# Mutating a nanobody against a blue copper domain

The target is a blue (type 1) copper domain-containing protein from Chloroflexota, possibly one domain of a longer chain. The binding site is mostly loops, with a little helix, and mixes nonpolar and charged side chains.

Target sequence: MLSGVPWLTGCGGAAEPIVEMGDGVQFDPLTLTVKVGATVTWQNTSTGMVHTATGDPAAVVDPANVRLPAGAAPWDSGPIRGGGSWSYRFDLPGEYRYCCVPHELAGMVATIVVEP

The starting binder, a 125-residue nanobody: QVQLVESGGGSVQAGGSLRLSCAASGSISSIDTMGWFRQAPGKEREGVAALIVGTGTTYYADSVKGRFTVSLDNAKNTVYLQMNSLKPEDTALYYCAASEFPPYHFDRRVYYSYWGQGTQVTVSA

Numbering is sequential along each chain, with no antibody scheme. Every structure and outcome here is a computed prediction, untested by experiment.

The nanobody binds through its CDR3 loop, where all the mutations below sit. Its E100 and R108 form salt bridges with target R81 and D56, while its H105, Y111 and Y114 hydrogen-bond to the target's A58 backbone, D76 and R81, respectively. Each round is compared with the parent, the best design so far.

## Round 1: F101M and H105L

What happens with methionine at 101 and leucine at 105? Predicted binding is weaker. In the parent, F101 rests against target V50, P79 and P102, and H105 makes a hydrogen bond that leucine's side chain cannot. The variant has no reliable pose, and either mutation could be responsible.

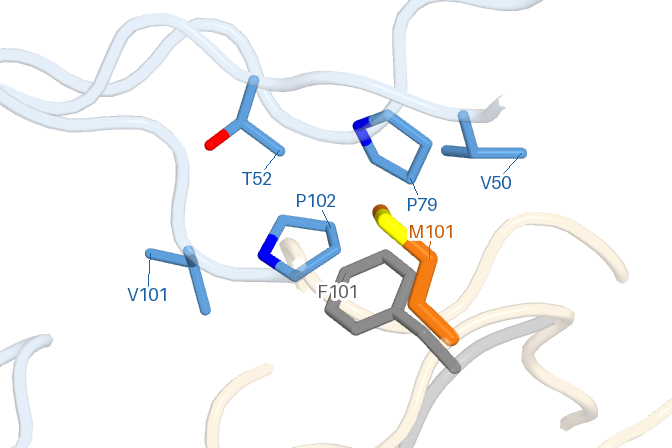
F101M overlaid on the parent's pose near target V50, P79 and P102, with the old side chain gray, the new one orange and target residues blue. These views use one predicted model apiece and draw its polar contacts as dashes; the description keeps to bonds found in a majority of the models.

## Round 2: Y111K

Can lysine replace tyrosine at 111? Predicted affinity is lower. Y111 hydrogen-bonds to target D76 and lies against D76 and V101. Lysine could in principle pair with the aspartate, but it lacks the ring, and no convincing complex emerges.

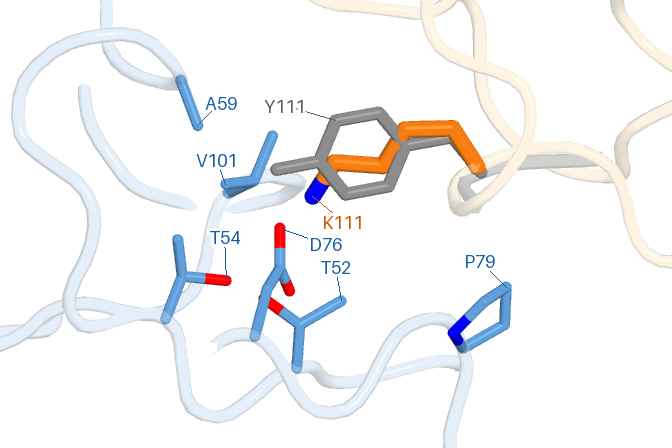
Y111K overlaid on the parent's pose near target D76 and V101.

## Round 3: F101M

How does F101M fare alone? The predicted effect is negative. With no dependable pose, methionine appears unable, in this loop, to replace the ring's packing on target V50, P79 and P102.

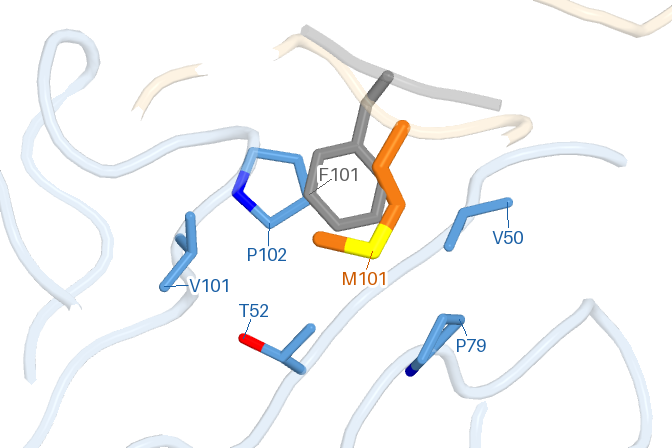
F101M with target V50, T52, P79, V101 and P102.

## Round 4: Y111D

What about aspartate at 111? This variant is less likely to bind, by the model, and its placement is uncertain. Aspartate probably brings a repelling charge toward target D76 while giving up the packing on V101. The starting design remains the parent.

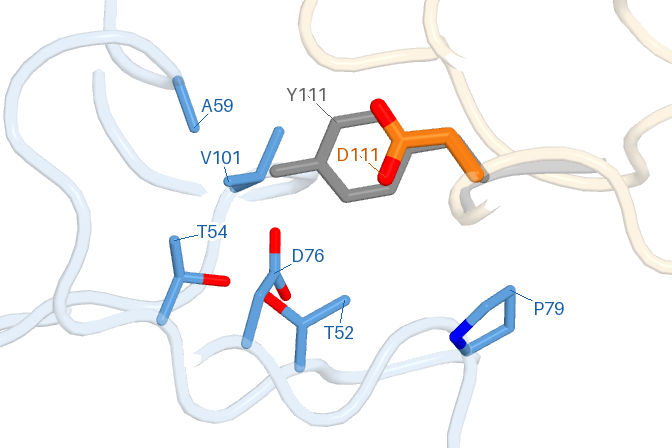
Y111D overlaid on the parent's pose near target D76 and V101.

## Round 5: F101M and P103F

What if F101M comes with phenylalanine at 103? Predicted binding is much stronger, and this becomes the parent. M101 keeps the old contacts with target V50, P79 and P102 and also reaches T52 and V101. Binder P102 now meets the target's own P102, and binder H105 gains a hydrogen bond to the backbone of target V60.

F103 itself only grazes target V101, where proline made no lasting contact. Since F101M alone is unfavorable, replacing the rigid proline may let the loop settle differently. P103F is never tried alone, so both mutations go forward as a pair.

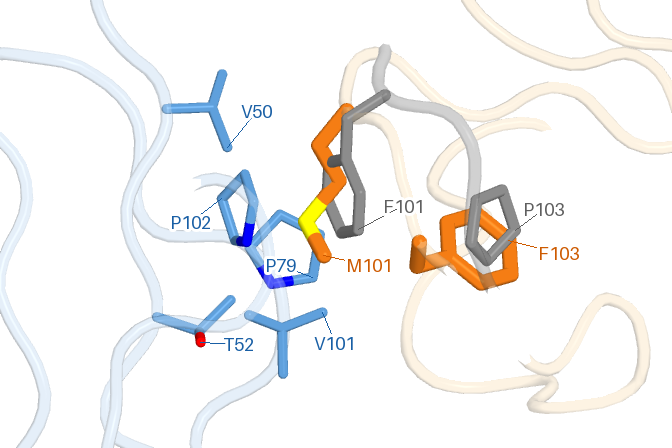
F101M and P103F with target V50, T52, P79, V101 and P102.

## Round 6: V110N and Y111I

How do asparagine at 110 and isoleucine at 111 do together? Predicted affinity is far lower, with no trustworthy pose. V110 only brushes target D76, G78 and P79, whereas Y111 bonds to D76 and packs against D76, G78 and V101. Losing tyrosine is the likelier cause, though the two effects cannot be separated.

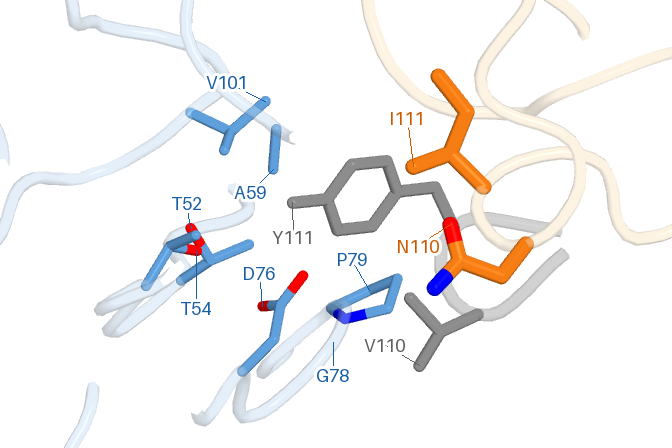
V110N and Y111I near target D76, G78, P79 and V101.

## Round 7: S113M

What does methionine do at 113? The variant is expected to be a stronger binder and becomes the parent. Serine hardly reaches target P79, but methionine lies against both P79 and R81. Its long, flexible side chain plausibly suits the proline ring and the arginine's nonpolar stem.

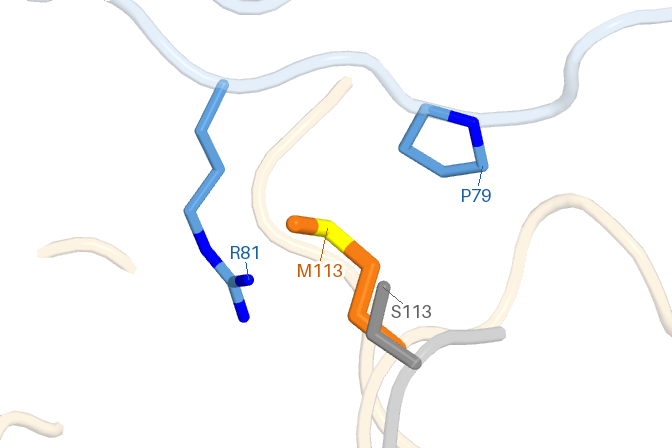
S113M with target P79 and R81.

## Round 8: Y111W

Can tryptophan stand in for Y111? The predicted effect is strongly negative. Tryptophan still hydrogen-bonds to target D76 and packs against D76 and V101, exchanging G78 for A59. These contacts do not explain so large a drop, though the bulkier ring may fit less comfortably.

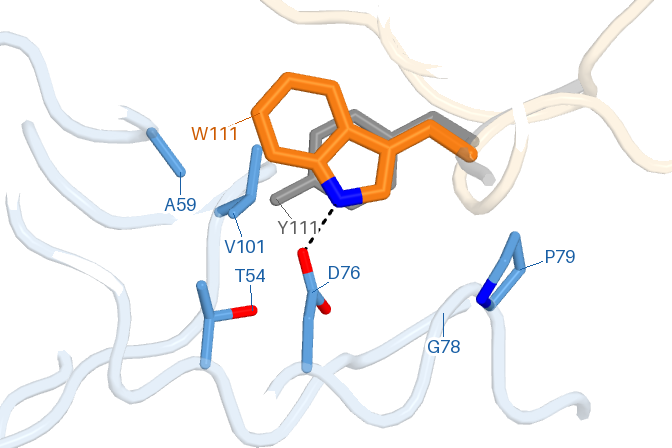
Y111W with target A59, D76, G78 and V101.

## Round 9: E100Y

What follows from tyrosine in place of E100? Predicted binding is much weaker. The ring lies on target V50, P79 and R81, but the salt bridge to R81 is gone, and binder M113 loses its contact with that arginine. The added packing apparently cannot repay those losses.

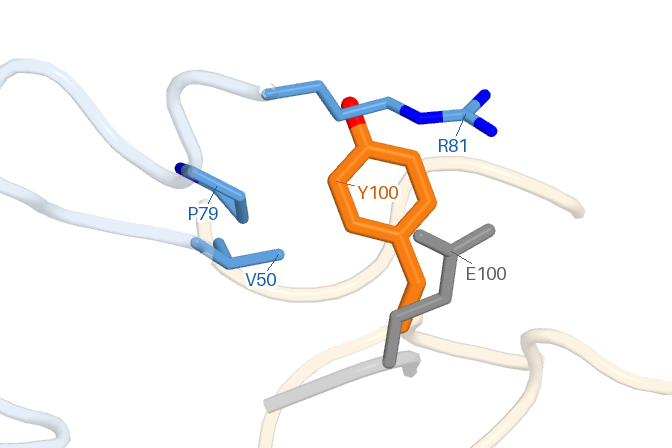
E100Y with target V50, P79 and R81.

## Round 10: Y111F

How does phenylalanine fare at 111? By the model, it is far less likely to bind, and no clear pose is found. The mutation removes only tyrosine's hydroxyl, which suggests that the hydrogen bond to target D76 matters greatly.

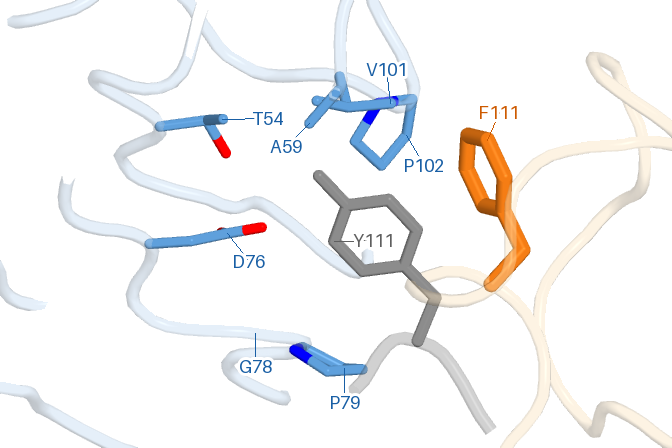
Y111F near target D76, G78 and V101.

## Round 11: P102Y

What if the binder's P102 becomes tyrosine? Predicted affinity is about the same, so the parent stays. Proline sits against target P102, while tyrosine only skims target V101 and P102. Close packing here seems to contribute little.

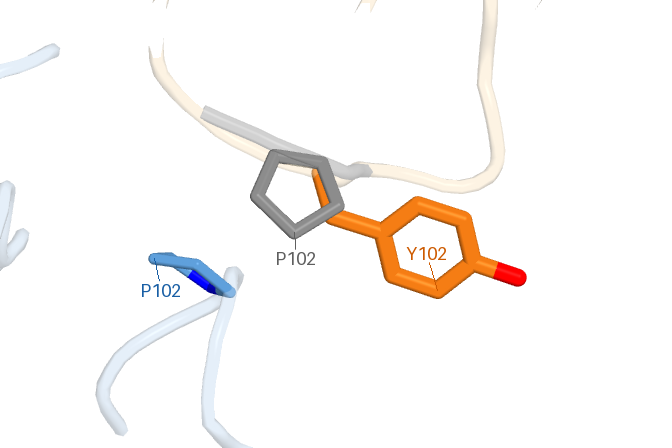
Binder P102Y with target P102.

## Round 12: Y111R

Can arginine take over at 111? It is expected to be a much weaker binder, and the model cannot place it reliably. As with lysine, a charge opposite to target D76 seems no substitute for tyrosine's hydrogen bond and its fit against G78 and V101.

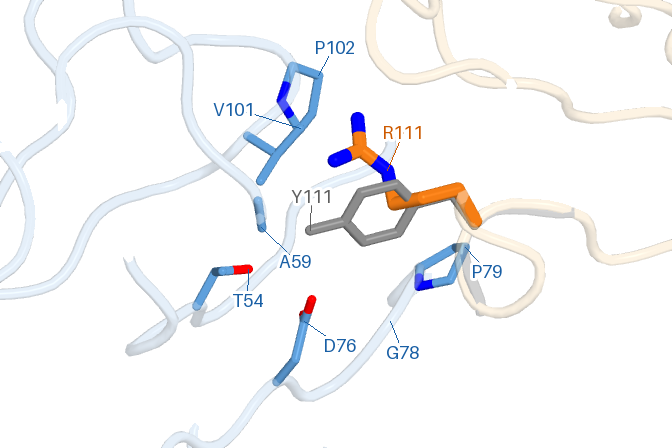
Y111R overlaid on the parent's pose near target D76, G78 and V101.

## Round 13: V110K

What does lysine do at 110? Predicted affinity is higher, making this the new parent. Where valine made only glancing contacts, lysine packs against target D76 and G78 and hydrogen-bonds to the D76 backbone. Its reach and polar tip probably outweigh a small cost: binder M101 no longer packs on target V101.

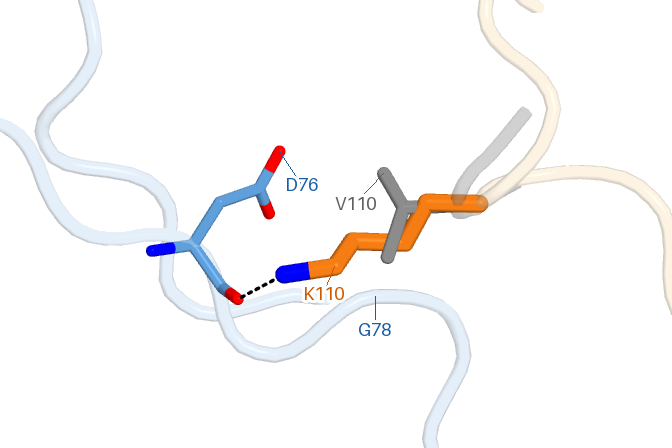
V110K with target D76 and G78.

## Round 14: Y104S

What happens when Y104 shrinks to serine? Predicted binding is essentially unchanged, and the parent is kept. Tyrosine covers target V61 and L105, while serine just brushes V61, so this nonpolar contact looks dispensable.

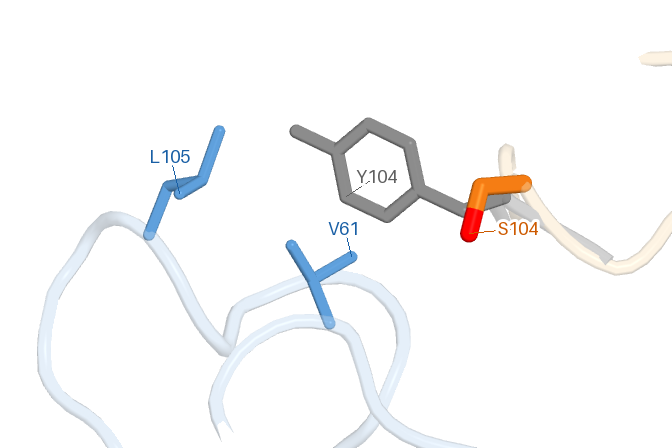
Y104S with target V61 and L105.

## Round 15: Y111E

How does glutamate do at 111? The predicted effect is sharply negative, with no credible pose. Like aspartate, it removes the ring that meets target V101 and probably sets like charge against D76.

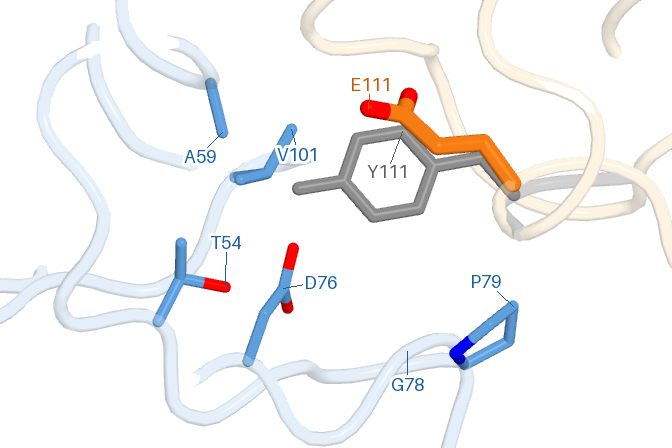
Y111E overlaid on the parent's pose near target D76, G78 and V101.

## The best design

The best design comes from round 13 and carries F101M, P103F, V110K and S113M. Its interface is modelled with confidence, and its predicted binding is far stronger than the starting design's.

Final sequence: QVQLVESGGGSVQAGGSLRLSCAASGSISSIDTMGWFRQAPGKEREGVAALIVGTGTTYYADSVKGRFTVSLDNAKNTVYLQMNSLKPEDTALYYCAASEMPFYHFDRRKYYMYWGQGTQVTVSA

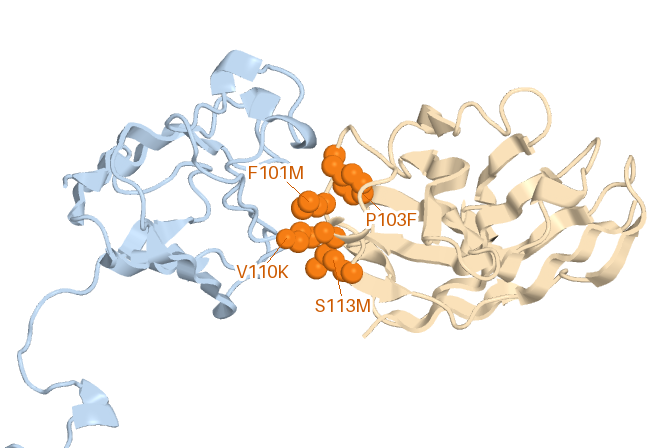
The final complex, with the target pale blue, the binder pale orange and the mutated side chains as orange spheres.

## What this target wants

The predictions favor an interface anchored on target D76 and R81. Binder position 111 wants tyrosine, with a hydroxyl for D76 and a ring for G78 and V101. Beside it, a long lysine at 110 reaches the D76 backbone. Target R81 is best met by glutamate at 100 and a flexible, nonpolar methionine at 113.

Methionine at 101 suits the target's V50, T52, P79 and P102 patch when F103 accompanies it. The favored design also keeps H105 bonded to the backbone of target A58 and V60, R108 paired with D56 and D76, and Y114 bonded to R81, though none is tested alone. Binder positions 102 and 104 each tolerate the substitution tried.

The predictions argue against replacing Y111, even with another aromatic, against trading the E100 salt bridge for packing, and against introducing F101M by itself.